# Minibinder mutations against a Siluroidei C-type lectin domain-containing protein

Target sequence: MKAVHVVLLLVALTKESTLDLVRKNFFVSLDMTWSDAQEYCRMHYEDLSTINTAWDLLKFGRDVRDYLYVEGWVGLSKGSRDPVYTVWSDGSILGLPVWKFGYPSNLMSLHCVSVYNMELIDHNCKKLMPFFCYLWVPPMVLVEMMLTWEEALQYCRTSYTDLISVTTDEDLKSSKSTSMSSKTSRVWTGLRFMDDSWFWVNQDPLGNLTSLPLCPVNPYRCGALKAGQDVWENRDCNEKMNFLCIY

Starting binder: NDEDDELVAEFLEAVEFALEYNISTRYARAILEVFQSETDNPEAQQALEDLFDDYLEQVRRQERRRRR

Predicted starting complex, target first:
Amino acid sequence: MKAVHVVLLLVALTKESTLDLVRKNFFVSLDMTWSDAQEYCRMHYEDLSTINTAWDLLKFGRDVRDYLYVEGWVGLSKGSRDPVYTVWSDGSILGLPVWKFGYPSNLMSLHCVSVYNMELIDHNCKKLMPFFCYLWVPPMVLVEMMLTWEEALQYCRTSYTDLISVTTDEDLKSSKSTSMSSKTSRVWTGLRFMDDSWFWVNQDPLGNLTSLPLCPVNPYRCGALKAGQDVWENRDCNEKMNFLCIY
Amino acid sequence: NDEDDELVAEFLEAVEFALEYNISTRYARAILEVFQSETDNPEAQQALEDLFDDYLEQVRRQERRRRR
Repeated sequence: MKAVHVVLLLVALTKESTLDLVRKNFFVSLDMTWSDAQEYCRMHYEDLSTINTAWDLLKFGRDVRDYLYVEGWVGLSKGSRDPVYTVWSDGSILGLPVWKFGYPSNLMSLHCVSVYNMELIDHNCKKLMPFFCYLWVPPMVLVEMMLTWEEALQYCRTSYTDLISVTTDEDLKSSKSTSMSSKTSRVWTGLRFMDDSWFWVNQDPLGNLTSLPLCPVNPYRCGALKAGQDVWENRDCNEKMNFLCIY
Repeated sequence: NDEDDELVAEFLEAVEFALEYNISTRYARAILEVFQSETDNPEAQQALEDLFDDYLEQVRRQERRRRR
């Protein structure tokens, strides 16, 4: 309930910029049957997690990276007499199932699906285990707090995913749009200089950032975006400004 | 082109993530298959395959070290 309420409030506040929503996945450390887990997710989130496309695989892995070796329910099931899986709990038509080798077992008693190490496994639906839920969220969020780069990094990693990276034209468009409401003329990003190179702290590929110096002097080794623009700057890492997180 | 470069960059990041967290190779293989179908540029297709081959070699090295 709290997470869903917060997301709905954020969408209402940024509705012109939130048309490109993405799934954000959450681990829930309660042991439940598949049906009870589904009911829990539908009450407190959107639904059990859906891992249907290559982009879902990428996002899920990153969202739950601390829980890759914890087996938990996802939003896939079928009738015990049905020969195949066809639809996720949220109604998505089955696309790209990544089964563990030798699965699904095709046993009638095993017709609900969990994930472990990014691979799907079928189980008895009454087995008690933790599970993964998702919410629809905007791909990034402006945080209107005045923080240094290190404080902003910690905040994003605690409350969201990470400081933003810009790897696609869509990332750039979203960054410009989202940063337009910033209270500061620049916003912190995940761009950092260390060990003689610039990099994104989330380890995304750097791409082609042409406006940054090749060897910035200390303490000007943190990267910021001019609010609403395509202009990258190296700034004093101790400067306090608003910042962008990956949701 | 820019779309192909972004596709290759995203795949590189996926394999680096999979190495860091010791994720099943089926994760990267599934992504490779989709990304190969999203381009008809042979140079991009070769780049994706090269990244995947490098990734598998790194996994084999990690497995050999673990078995010692």

All structures and binding outcomes here are computational predictions rather than measurements.

## I23V

I23V is predicted to boost binding and becomes the running best. In the loop between the binder's first two helices, isoleucine rests against target L68 and M118, whereas valine keeps only M118. The shorter hydrophobic side chain may fit more comfortably, but the contacts alone don't explain the gain.

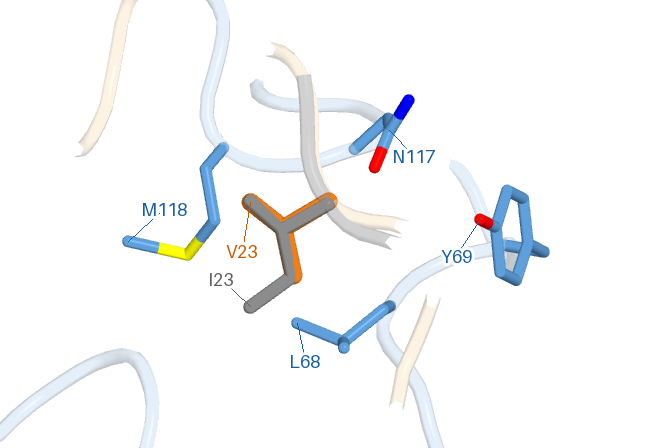
I23V beside target L68, Y69, N117 and M118, with the old side chain in gray, the new one in orange and target residues in blue. Here and below, any dashes link polar atoms that lie close in one sampled model; some don't hold up in repeat predictions, and the text doesn't count them.

## D2A+R65E

With D2A+R65E, predicted binding stays about the same, as does the running best. Alanine removes a negative charge near target D169 at the start of helix 1. Binder position 65, in helix 3, has no lasting target contact with either side chain. Elsewhere, binder F17 gains target R62 while binder A9 loses target P205.

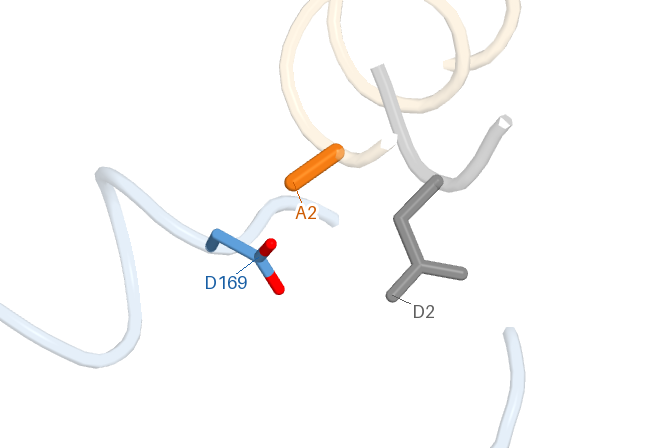
D2A next to target D169.

## E6R+Y21N

The modelled interaction gets much weaker with E6R+Y21N, so the pair is dropped. In helix 1, binder E6 lies against target T168, and binder Y21 leans on target R65 and L68 while hydrogen bonding to Y69 through the backbone. The variant cannot be placed reliably. Losing the broad aromatic ring is a plausible cause, though the mutations aren't separated.

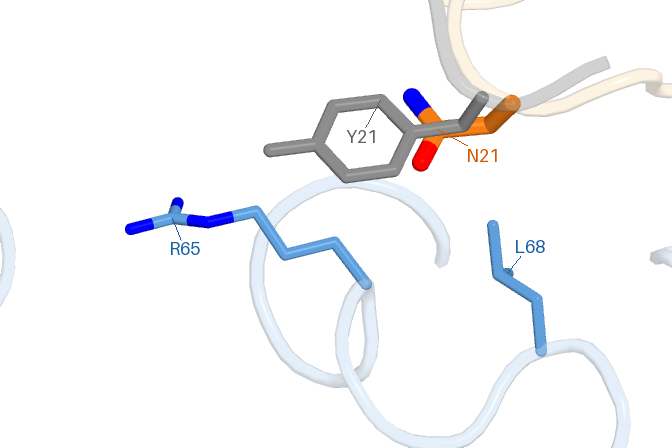
Y21N near target R65 and L68, with the variant overlaid on the earlier design's pose.

## E13Q

E13Q is predicted to diminish binding sharply and is discarded. Binder E13, in helix 1, forms a salt bridge with target R62 while sitting near the like-charged D204. Glutamine is similar in size but neutral, and no dependable binding mode emerges. This suggests that the attraction to R62 outweighs any repulsion from D204.

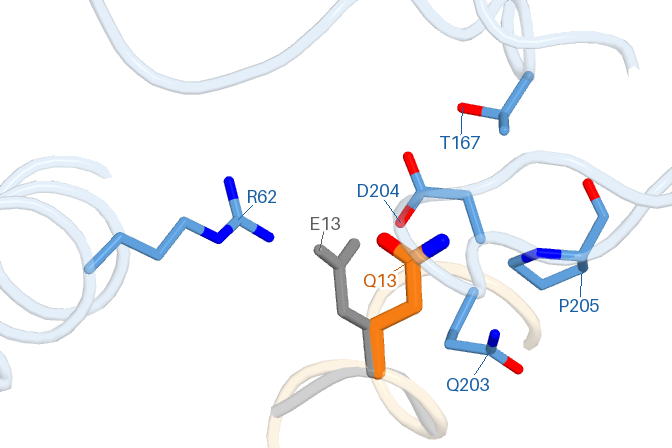
E13Q among target R62, Q203 and D204, with the variant overlaid on the earlier design's pose.

## E6R+E13D+N22D

For E6R+E13D+N22D, the modelled interaction gets stronger, and all three enter the running best. Binder R6 keeps target T168 and also reaches W55, whose ring suits a long, positively charged neighbor. D13 preserves the salt bridge to target R62, and D22 in the loop retains the backbone hydrogen bond to target Y69.

No single mutation can take the credit. Still, arginine is evidently acceptable at position 6 here, which points to Y21N as the likelier problem in E6R+Y21N.

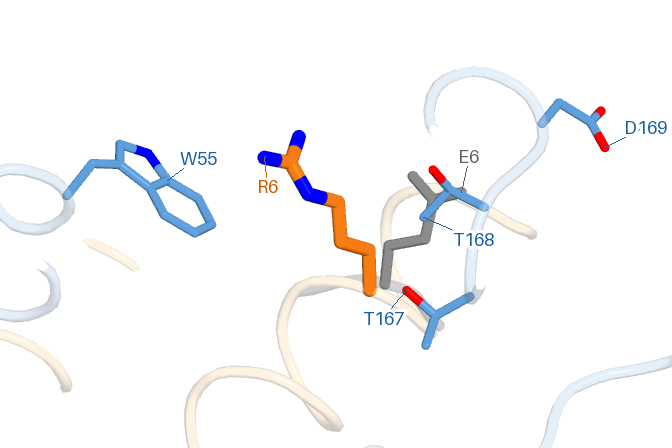
E6R alongside target W55 and T168.

## R6Y+R26E+F35E

R6Y+R26E+F35E brings a large drop in predicted binding and is set aside. Its placement is uncertain, so only the old contacts offer clues. Binder R6 touches target W55 and T168. In helix 2, R26 lies against target F101 and forms a salt bridge with E119, while F35 covers target A54 and W55. The glutamates would put one negative charge beside E119 and another on a hydrophobic patch, and either could be costly.

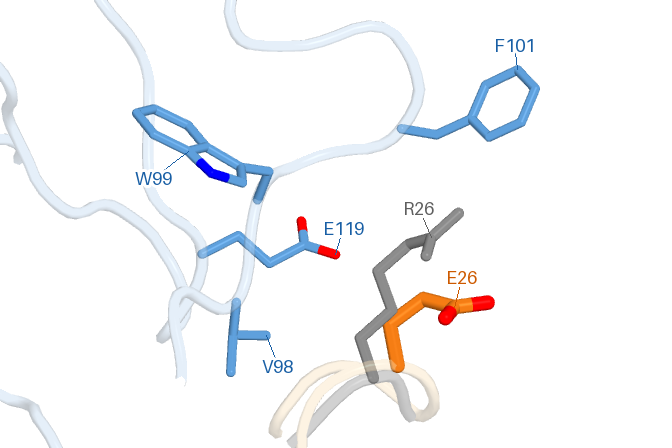
R26E near target W99, F101 and E119, with the variant overlaid on the earlier design's pose.

## S24Y

Predicted binding falls steeply with S24Y, which is not kept. In the binder's loop, S24 hydrogen bonds to target E119 and makes a backbone hydrogen bond to N117. The tyrosine variant finds no convincing position. Its ring is probably too bulky for a spot where a small hydroxyl group sits close to the target.

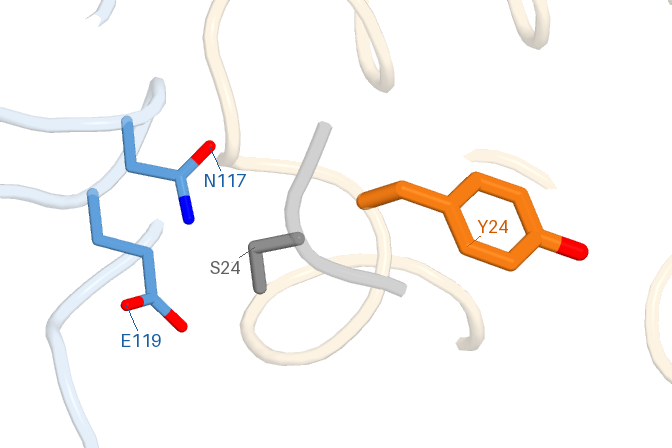
S24Y beside target N117 and E119, with the variant overlaid on the earlier design's pose.

## E10K+S24N+F35L

E10K+S24N+F35L makes the modelled interaction far weaker, and the running best stands. In helix 1, K10 still touches target W55 but gives up glutamate's salt bridge to R62. N24 stays against target E119 without either of serine's hydrogen bonds, and L35 keeps target W55 but loses A54. Binder R6 and I31 also lose target W55 and L58, respectively. The blame can't be assigned among so many losses.

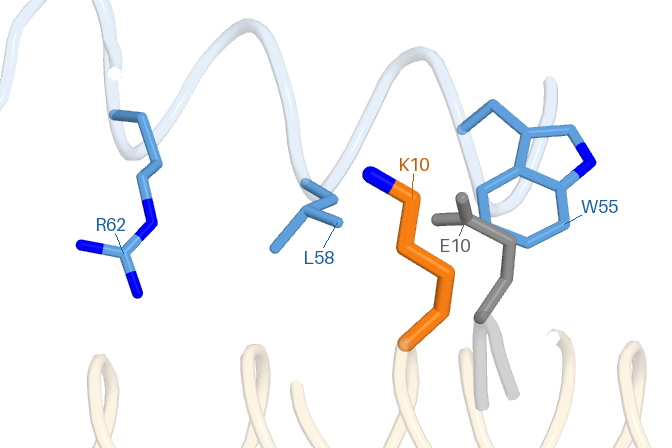
E10K near target W55, L58 and R62.

## F35L

Alone, F35L is predicted to diminish binding greatly and is also rejected. Binder F35 spans target A54 and W55, and with leucine the complex has no trustworthy arrangement. Being hydrophobic seems insufficient here, perhaps because the patch needs a broad, flat ring. This mutation could account for the preceding loss, though that doesn't clear E10K or S24N.

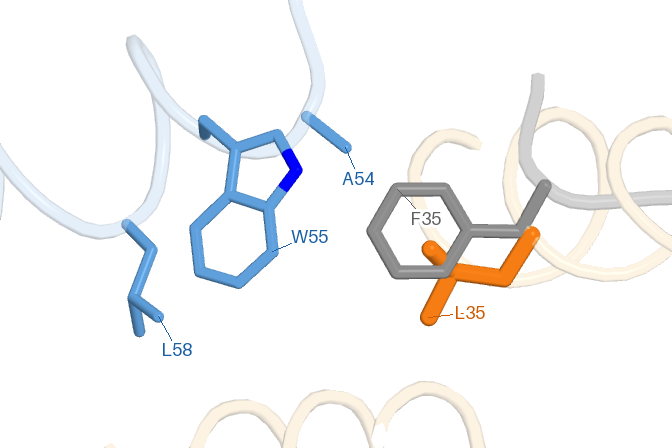
F35L beside target A54, W55 and L58.

## A14G+V34G

A14G+V34G is predicted to boost binding, and both join the running best. Position 14, in helix 1, only grazes target L58 before and after. In helix 2, glycine gives up most of valine's contact with target A54 and L96. However, binder F35 now reaches target L58, and binder E38 settles against W55 and hydrogen bonds to it. Binder S24 loses its backbone bond to target N117.

Glycine usually destabilizes helices, but removing side chains may let these helices sit differently on the target. Which mutation matters more is unresolved.

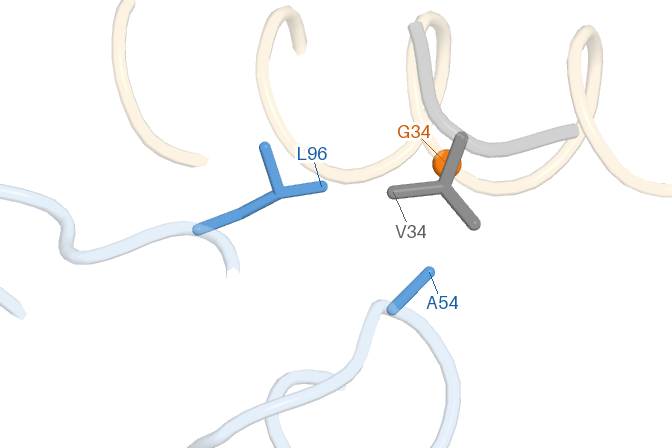
V34G near target A54 and L96.

## D22S

D22S leaves the modelled interaction essentially unchanged and isn't adopted. This binder loop position now only brushes target N117, and serine adds just a faint contact with Y69. The negative charge appears dispensable.

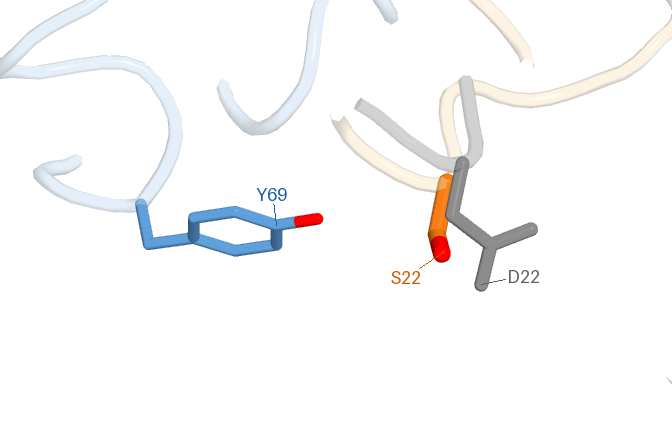
D22S next to target Y69.

## D5P+S24K+Y27V

The modelled interaction weakens greatly with D5P+S24K+Y27V, so none is carried forward. Binder D5 rests against target P205, S24 hydrogen bonds to target E119, and Y27 in helix 2 covers target L57 and M118. The variant's position is unreliable. Proline may disturb helix 1, lysine may be too long despite complementing E119's charge, and valine probably can't fill tyrosine's space.

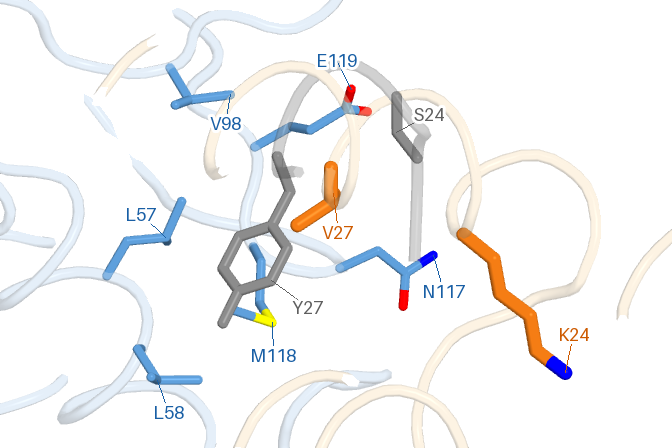
Y27V and S24K near target L57, N117, M118 and E119.

## D2A

Tested alone, D2A makes no real difference to predicted binding and is left out. Aspartate and alanine both just skim target T167, consistent with binder position 2 lying at the edge of the interface.

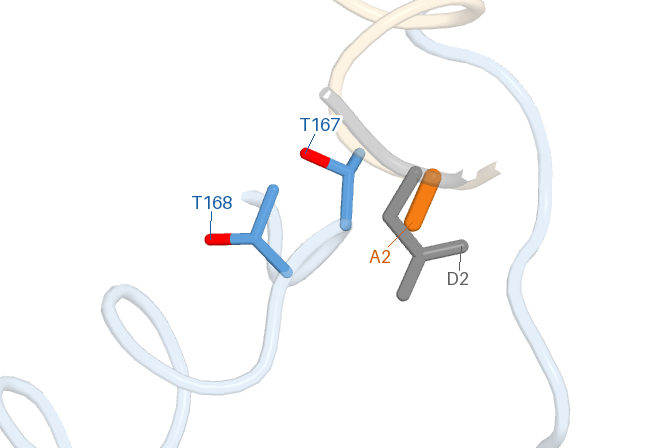
D2A near target T167 and T168.

## R26I+A30M

R26I+A30M is predicted to diminish binding, and the running best holds. Binder R26 forms a salt bridge with target E119, hydrogen bonds to the W99 backbone and lies against F101. Isoleucine loses all of these, leaving only glancing contacts. Nearby in helix 2, M30 meets target L96 and V98 more fully than alanine does. That extra packing probably can't replace arginine's interactions, although neither mutation is tested alone.

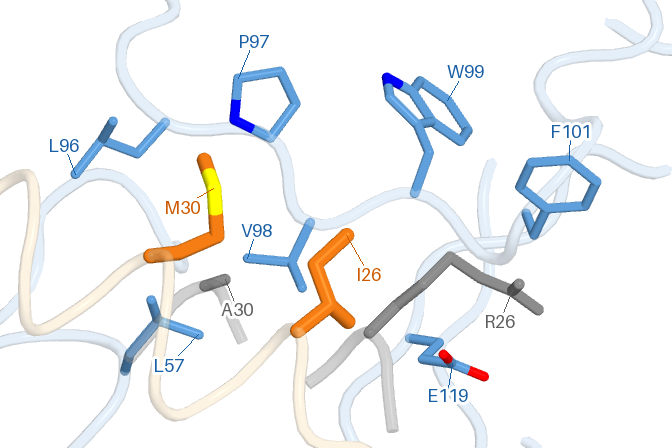
R26I and A30M among target L96, V98, W99, F101 and E119.

## Y27W

With Y27W, predicted binding holds about level, so tyrosine stays. Tryptophan keeps target L57 and M118, adds L58 and hydrogen bonds to the L57 backbone, while binder F17 gains target R62. The site seems to accept either large aromatic, but the contacts don't explain why the additions bring no benefit.

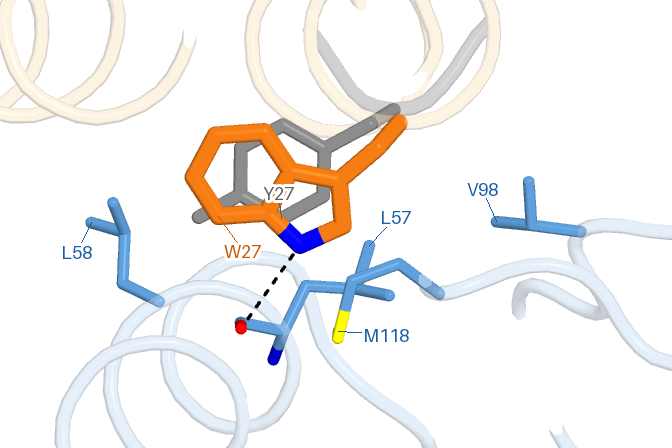
Y27W beside target L57, L58 and M118.

## What the predictions favor

The best design overall carries E6R+E13D+A14G+N22D+I23V+V34G. It is predicted to bind far more strongly than the start, with a confidently modelled interface.

Final binder: NDEDDRLVAEFLDGVEFALEYDVSTRYARAILEGFQSETDNPEAQQALEDLFDDYLEQVRRQERRRRR

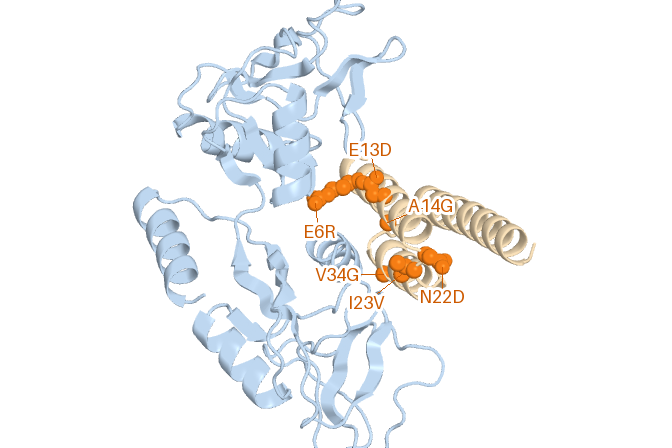
The final complex, with the target in pale blue, the binder in pale orange and side chains that differ from the start as orange spheres.

The predictions favor hydrophobic coverage of target A54, W55, L57, L58 and M118. On the binder, that means phenylalanine at 35, a large aromatic at 27, isoleucine at 31 and valine at 23. Binder F17 and Y21 extend this coverage to target L68, while R6 and E38 contact target W55.

Around that surface, they favor acidic residues at binder 10 and 13, near target R62, with E10 making the salt bridge in the final model. Target E119 is best matched by serine at binder 24 and arginine at 26. Glycines at 14 and 34 are favored as a pair, while positions 2, 22 and 65 appear tolerant.

The clearest things to avoid are neutralizing position 13, putting a bulky ring at 24 and shrinking 35 to leucine. Replacing Y21 or R26, or shrinking Y27, also looks risky, though that evidence comes only from combined mutations.